# Shaping an antibody interface against a Catenulisporales globin

The target was a globin from Catenulisporales, possibly one domain of a larger protein. The site spanned several helices and adjoining loops, mixing hydrophobic side chains with many acidic ones.

Target sequence: MSESQNQSQWERVGGEAAIKAVLDRFYEGVLDEPQLAGFFESVAVDDIKPHMAEVLQVVLGGPGARTDIDLAGYLTEAHADLGVSLSDFELTGKVLLDTLEEFSVPDDIVETIEGVLATVQPFVVAA

Starting antibody Fv, heavy and light variable domains: VH: QVQLLESGGGLVQPGGSLRLSCAASGFDLSFYTMSWVRQAPGKGLEWVSGITPIYAKKYYADSVKGRFTISRDNSKNTLYLQMNSLRAEDTAVYYCARRRPDSEDSIYLDYWGQGTLVTVSS VL: QSVLTQPPSASGTPGQRVTISCSGSSSLLGATAVSWYQQLPGTAPKLLIYKNNERPSGVPDRFSGSKSGTSASLAISGLQSEDEADYYCSAFDFSRRAVVFGGGTKLTVL

Predicted starting complex, target first:
């Protein structure tokens, strides 16, 4: 088997440096969306980026990824009573996927992130 | 190892104010719902307040709502409780505690500090 | 109103098995798992049981928990003098986003 088949998706996307660049661009896109910007009026995006980076490291299998967090519970507690609609979630997902395409992220990694977005939707979207 | 260390307790007159701190070590408190729980002398445990990960949504017991404010400073890994308009019934040992976000139907406080005493007396 | 009810006291002699009950509403114990906390004299509470019947690392297996419907129970087998403490059950009130504690049970080892 080739050595590339043993690399994590985290390493293949370029690790911490690449993910930081993706997240910087992603949150620029989110803040440019009038529908989404209001969620960030009372919290700095720079405080949120480390959390998103940790989630992506877990999702993409990065070395040193946290193993002590139940992502479902963590996301549910974080988004409780925020009033995130399905439309808000779908737009956020679109901005993320557009950002990944802008950075030429490999198709299998984009597909992994799409699958995770579908899985986490019920923990983020208000009931 | 996980440690929580409360400070800032003391004697205060009714109507006064006090700010409690809880220094966390061994984990990043911003990834957990953090709580304050109090215990009046000779009484049971009473949940006071909580703050959620990421967006810092704040929740309060009815007995303290409007008088107490929970907050955190991520750069110092420290949780706070600002207590205003203090009353005699606020006299208690105040604990900070970490909530494990295991799942919605299984909520528990896995680590506690040793507490700081607040006495509200004329 | 969201209330968890415990007996105010319990007692036993070394080596015996003691149980402490906890009851609540269907919206509380029927909806969420119970946890139990031990508070030794002069100390902070510590987690003893979570998810109804799970023990954190370091808690001896002579402590066990159960839940059926709106009732939960903590059992202590092989009672030891150091088990003399206050014991609290707890559950989560989703409507208020609040942790709820029982009134506590003072366990005396005779």
């Amino acid at each position: 088997m080739s050595e590339s088949q043993n690399q994590s998706q985290w390493e293949r996307v370029g690790g911490e440096a690449a993910i930081k660049a993706v997240l910087d661009r992603f949150y620029e896109g989110v803040l440019d969306e009038p529908q989404l910007a209001g969620f960030f009026e009372s919290v700095a995006v720079d405080d949120i980026k480390p959390h998103m980076a940790e989630v992506l490291q877990v999702v993409l299998g990065g070395p040193g990824a946290r193993t002590d967090i139940d992502l479902a519970g963590y996301l549910t507690e974080a988004h409780a009573d925020l009033g995130v609609s399905l439309s808000d979630f779908e737009l956020t997902g679109k901005v993320l996927l557009d950002t990944l395409e802008e950075f030429s992220v490999p198709d299998d990694i984009v597909e992994t992130i799409e699958g995770v977005l579908a899985t986490v939707q019920p923990f983020v979207v208000a009931a | 190892q996980v440690q929580l260390l409360e400070s800032g307790g003391g004697l205060v007159q009714p109507g006064g104010s006090l700010r409690l701190s809880c220094a966390a070590s061994g984990f990043d408190l911003s990834f957990y719902t953090m709580s304050w729980v109090r215990q009046a002398p000779g009484k049971g445990l009473e949940w006071v307040s909580g703050i959620t990960p990421i967006y810092a949504k704040k929740y309060y017991a009815d007995s303290v709502k409007g008088r107490f404010t929970i907050s955190r400073d991520n750069s110092k890994n420290t949780l706070y409780l600002q207590m205003n308009s203090l009353r005699a019934e606020d006299t208690a040992v105040y604990y900070c505690a970490r909530r494990r976000p295991d799942s919605e139907d299984s909520i528990y406080l896995d680590y506690w500090g040793q507490g700081t005493l607040v006495t509200v007396s004329s | 109103q969201s209330v968890l009810t415990q007996p105010p006291s319990a007692s036993g002699t070394p080596g015996q098995r003691v149980t402490i009950s906890c009851s609540g509403s269907s919206s509380l114990l029927g909806a969420t798992a119970v946890s139990w906390y031990q508070q030794l004299p002069g100390t902070a509470p510590k987690l003893l049981i979570y998810k109804n019947n799970e023990r954190p690392s370091g808690v001896p297996d002579r402590f066990s928990g159960s839940k059926s419907g709106t009732s939960a129970s903590l059992a202590i087998s092989g009672l030891q003098s150091e088990d003399e403490a206050d014991y609290y059950c707890s559950a989560f009130d989703f409507s208020r986003r609040a942790v709820v504690f029982g009134g506590g049970t003072k366990l005396t080892v005779l």

Numbering runs sequentially along each chain. Initially, heavy CDR-H1 lay near target His51 and Tyr74, CDR-H2 reached from Ile48 to Leu82, and CDR-H3 approached Asp70 and Glu77. All structures and outcomes came from computation, with nothing measured experimentally. Each candidate was made from, and compared with, the best design so far.

Candidate 1. The replacement heavy I107Y altered a CDR-H3 isoleucine that only grazed target Glu77. The result was expected to be a stronger binder and was kept. Tyrosine packed against Glu77, probably because its longer side chain closed the gap.

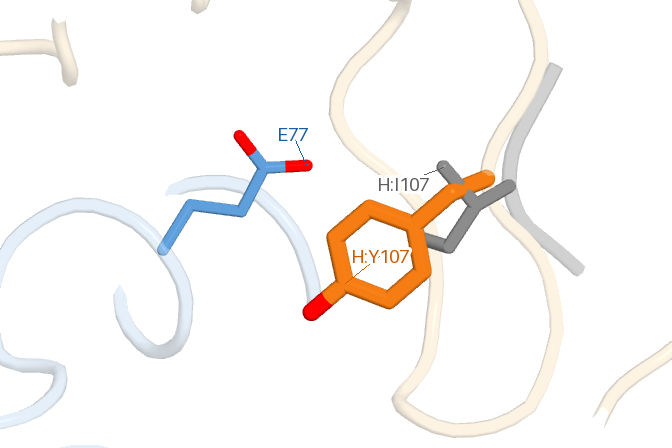
Heavy I107Y beside target Glu77, with the old side chain gray, the new one orange and target residues blue. Dashes in these pictures mark polar contacts in a single prediction; the text goes by what most predictions agree on, which may be fewer bonds.

Candidate 2. In CDR-H2, heavy P53R changed a proline resting on target Tyr74, Glu77 and Ala78. A much weaker binder was predicted, and it was discarded. No reliable pose emerged, but arginine may have been too bulky for this spot, despite the nearby acid.

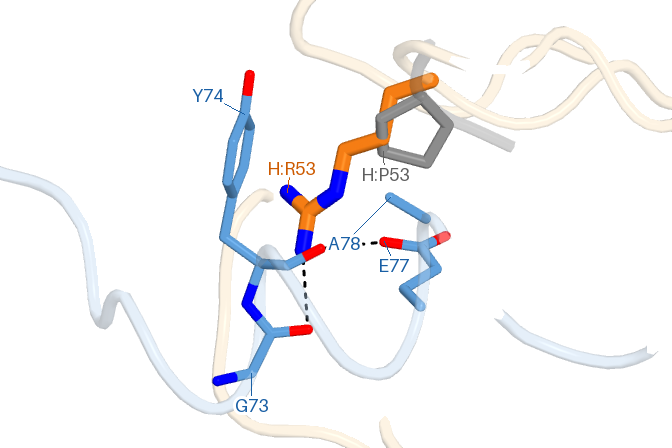
Heavy P53R with target Gly73, Tyr74, Glu77 and Ala78.

Candidate 3. Heavy Y55R replaced a CDR-H2 tyrosine that contacted target Ile48, Ala78, His79 and Leu82 and hydrogen-bonded to His79. This candidate was expected to be a far weaker binder and was dropped. The complex could not be modelled confidently; a charge plausibly suited this largely hydrophobic patch poorly.

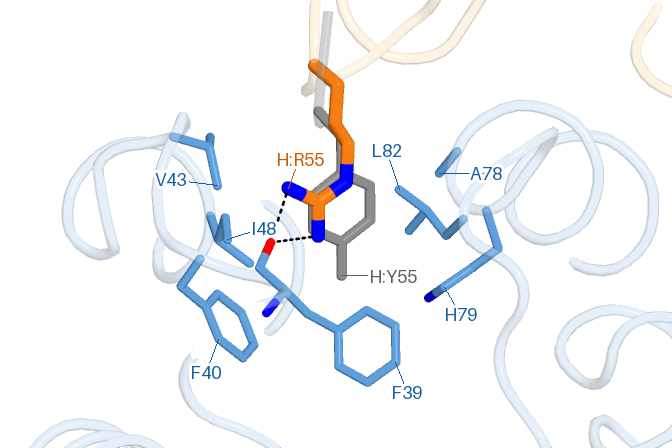
Heavy Y55R with target Phe39, Phe40, Val43, Ile48, Ala78, His79 and Leu82.

Candidate 4. Light R97S exchanged a CDR-L3 arginine that formed a salt bridge with target Asp81. Prediction made this a much weaker binder, so arginine stayed. Its placement on the target was uncertain, though short, neutral serine could not have supplied that charge pairing.

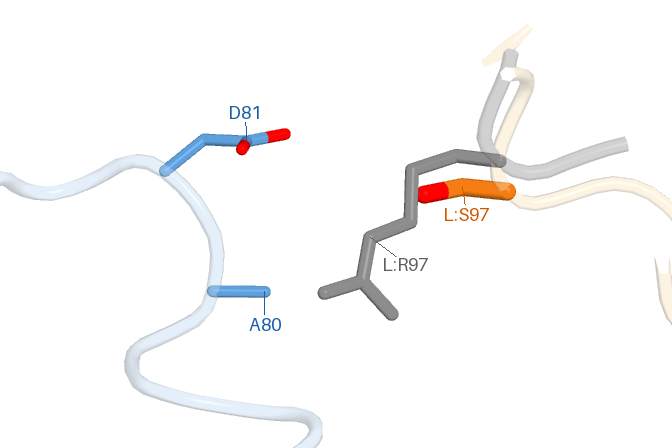
Light R97S near target Ala80 and Asp81.

Candidate 5. Heavy P101V changed a CDR-H3 proline then lying against target Tyr74. Expected to be a stronger binder, it became the best design so far. Valine packed on target Gly73 and Thr76. Heavy Arg100 gained contact with target Asp70, while heavy Tyr55 traded target Ile48 for Val43. Releasing proline's backbone constraint may have let the interface resettle, although some CDR-H1 contacts were lost.

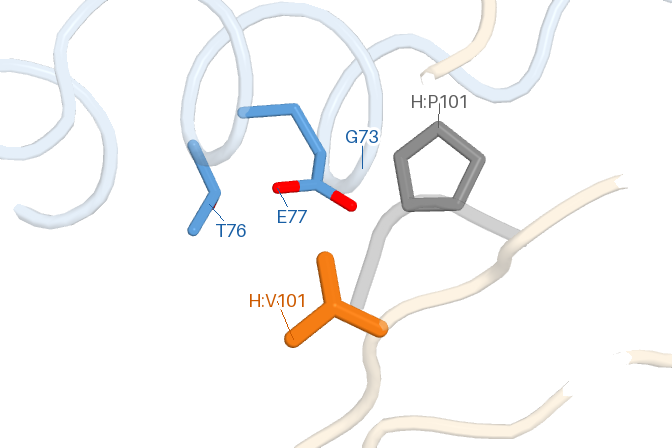
Heavy P101V with target Gly73, Thr76 and Glu77, the old binder laid onto the new pose.

Candidate 6. In CDR-H1, heavy Y32M replaced a tyrosine hydrogen-bonded to the backbone of target Asp68. It was set aside as a predicted weaker binder. Methionine made no lasting target contact, and heavy Asp102 came close to the like-charged target Asp70. The missing hydroxyl and that repulsion may both have contributed.

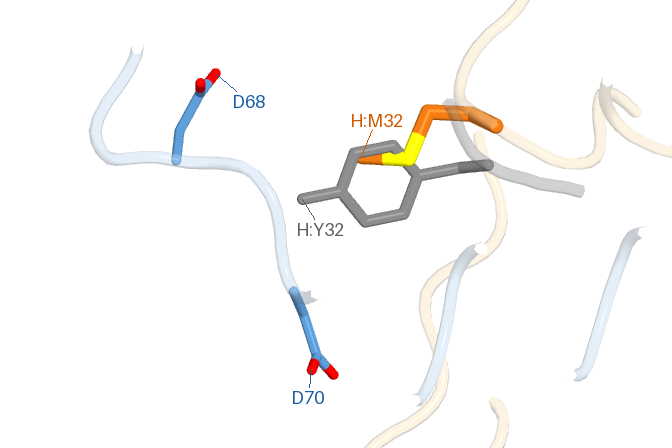
Heavy Y32M near target Asp68 and Asp70.

Candidate 7. Heavy Thr33, in CDR-H1, both touched and hydrogen-bonded to target Glu77. With T33I, the antibody was expected to be a much weaker binder, and threonine was retained. There was no trustworthy pose, but isoleucine would presumably have crowded the carboxylate without offering it a hydrogen bond.

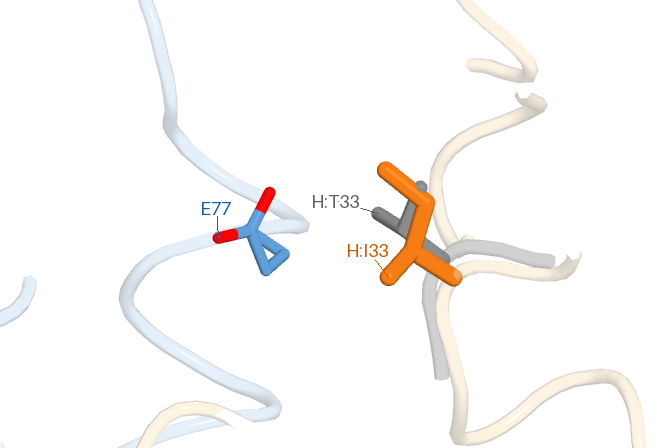
Heavy T33I beside target Glu77.

Candidate 8. Heavy Y55I revisited the CDR-H2 tyrosine, now lying against target Val43 and Leu82. The prediction was a weaker binder, which was not kept. Isoleucine touched the same two residues, while heavy Asp102 approached target Asp70. Together with the arginine result, this suggested that the patch preferred a broad ring, and that hydrophobicity alone was insufficient.

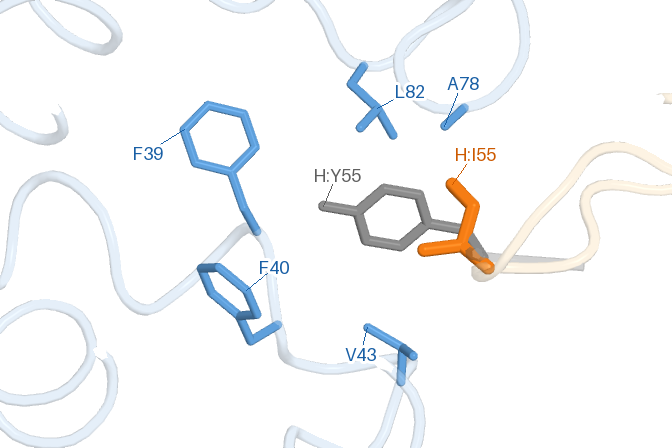
Heavy Y55I with target Phe39, Phe40, Val43, Ala78 and Leu82.

Candidate 9. Heavy F31W enlarged a CDR-H1 ring that sat against target His51, Glu54, Ile69 and Tyr74. This was expected to be a much stronger binder and was carried forward. Tryptophan held all four contacts and added target Val55, probably filling the space more completely. Light Arg97 also gained a salt bridge with target Glu77, although heavy Val101 left target Gly73 and Thr76.

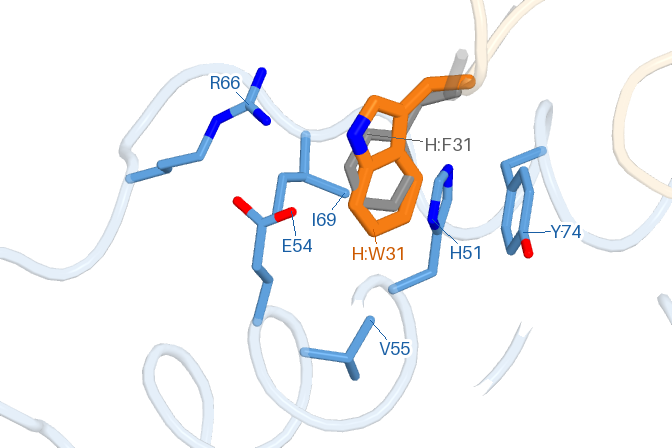
Heavy F31W with target His51, Glu54, Val55, Arg66, Ile69 and Tyr74.

Candidate 10. Heavy P53V put valine in place of the CDR-H2 proline on target Tyr74, Glu77 and Ala78. Modelled as a weaker binder, it was passed over. Valine preserved all three contacts, but heavy Lys57 lost its hydrogen bond to the backbone of target Asp81. Proline may therefore have helped by holding the loop's shape.

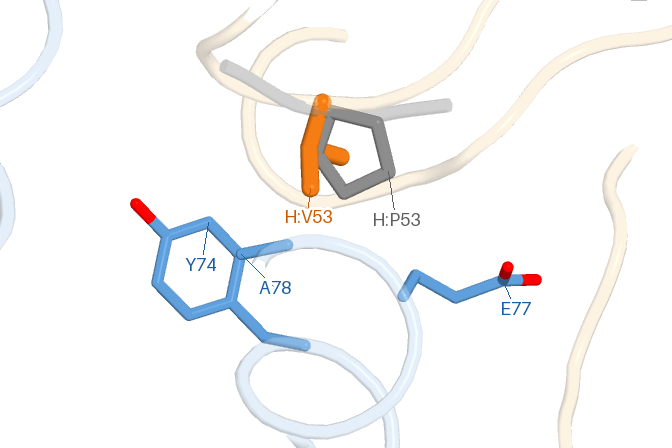
Heavy P53V against target Tyr74, Glu77 and Ala78.

Candidate 11. Heavy V101Q lengthened the CDR-H3 residue that by now rested on target Glu77. A weaker binder was expected, so valine remained. Glutamine touched both Thr76 and Glu77 of the target, and further contacts appeared elsewhere, so the contacts did not explain the decline.

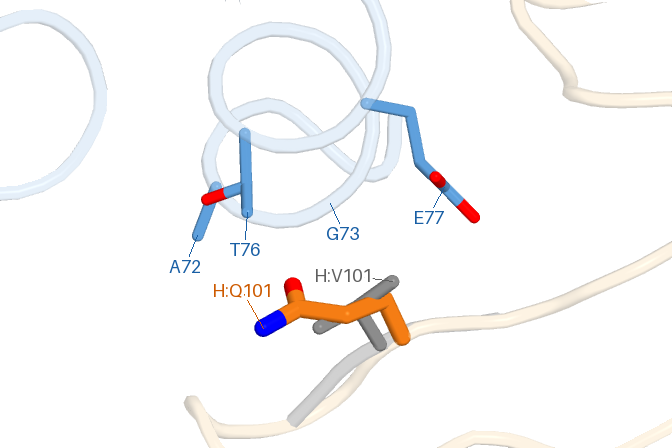
Heavy V101Q with target Ala72, Gly73, Thr76 and Glu77.

Candidate 12. In CDR-H2, heavy I54L swapped an isoleucine contacting target Ile48, Tyr74 and Ala78 for its isomer. The candidate was expected to be about as strong a binder as before, and isoleucine stayed. Leucine exchanged target Tyr74 for Val43 and kept the other two, apparently an even trade of hydrophobic packing.

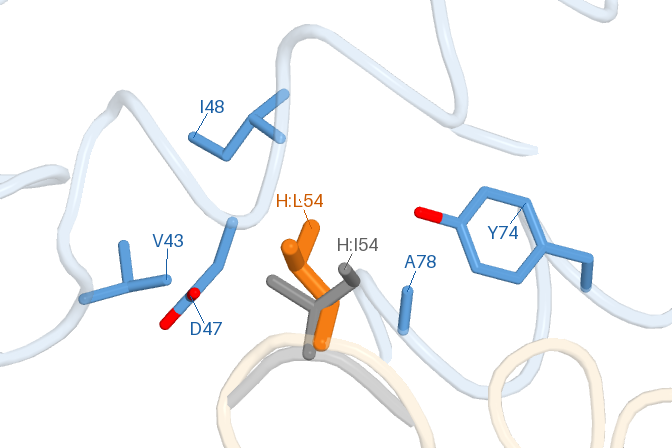
Heavy I54L with target Val43, Asp47, Ile48, Tyr74 and Ala78.

Candidate 13. Heavy D28I replaced a CDR-H1 aspartate that formed a salt bridge with target Arg66 but sat near the like-charged Glu54. The model pointed to a far weaker binder, which was discarded. Isoleucine merely brushed target His51, Glu54 and Arg66, and heavy Arg100 lost its packing on target Asp70. The salt bridge seemed to be worth more than relief from the repulsion.

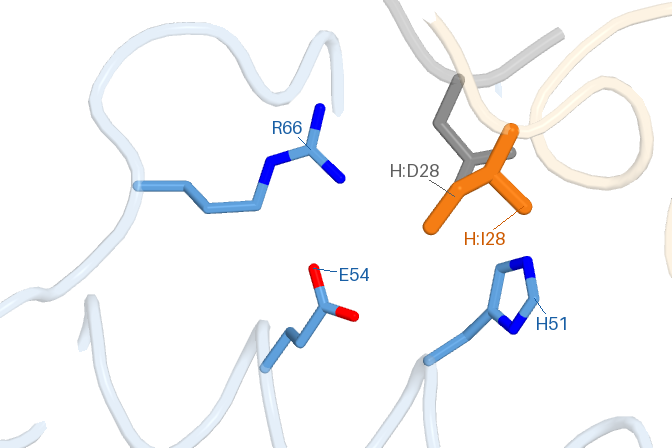
Heavy D28I near target His51, Glu54 and Arg66.

Candidate 14. Heavy P53A shrank the CDR-H2 proline that covered target Tyr74, Glu77 and Ala78. This was expected to be a much weaker binder, and proline stayed. Alanine reached only Tyr74. Taken with arginine and valine, it suggested that this position needed both proline's size and its rigidity.

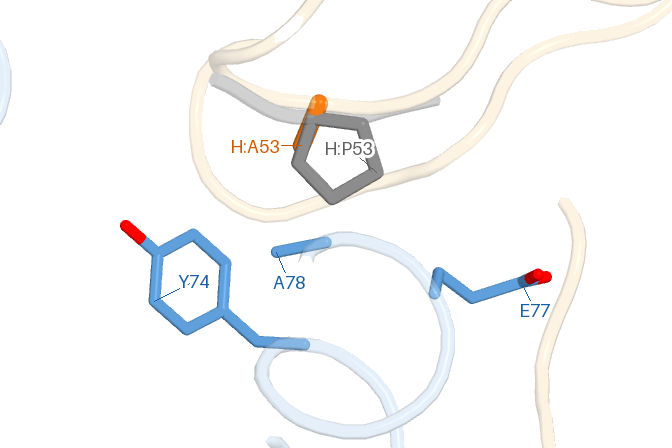
Heavy P53A with target Tyr74, Glu77 and Ala78.

The best design overall was candidate 9, carrying heavy F31W/P101V/I107Y. It had a confidently modelled interface and was expected to be a much stronger binder than the starting antibody.

Final sequences: VH: QVQLLESGGGLVQPGGSLRLSCAASGFDLSWYTMSWVRQAPGKGLEWVSGITPIYAKKYYADSVKGRFTISRDNSKNTLYLQMNSLRAEDTAVYYCARRRVDSEDSYYLDYWGQGTLVTVSS VL: QSVLTQPPSASGTPGQRVTISCSGSSSLLGATAVSWYQQLPGTAPKLLIYKNNERPSGVPDRFSGSKSGTSASLAISGLQSEDEADYYCSAFDFSRRAVVFGGGTKLTVL

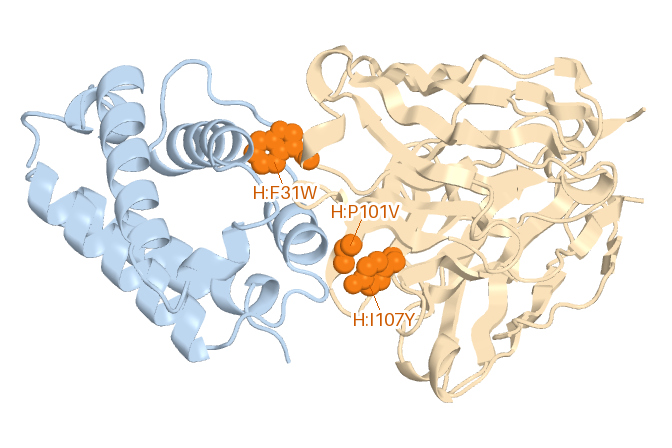
The whole final complex, with the target pale blue, the binder pale orange and side chains that differ from the start as orange spheres.

The predictions favored a hydrophobic core with well-matched polar partners around it. The core called for a large aromatic at heavy 31 against target His51, Val55, Ile69 and Tyr74, proline at heavy 53, isoleucine or leucine at heavy 54, and tyrosine at heavy 55 beside target Val43 and Leu82. Valine was preferred at heavy 101. Tyrosine was preferred at heavy 32 and 107, although neither showed a steady target contact in the final model.

Target Glu77 was the polar hub, accepting a hydrogen bond from heavy Thr33 and forming salt bridges with heavy Arg99 and light Arg97. Heavy Arg100 paired with target Asp70, and heavy Asp28 with target Arg66. The predictions argued against putting arginine at heavy 53 or 55, giving up the proline at heavy 53, or removing the polar partners at heavy 28, heavy 33 and light 97, even where a nearby like charge looked unfavorable.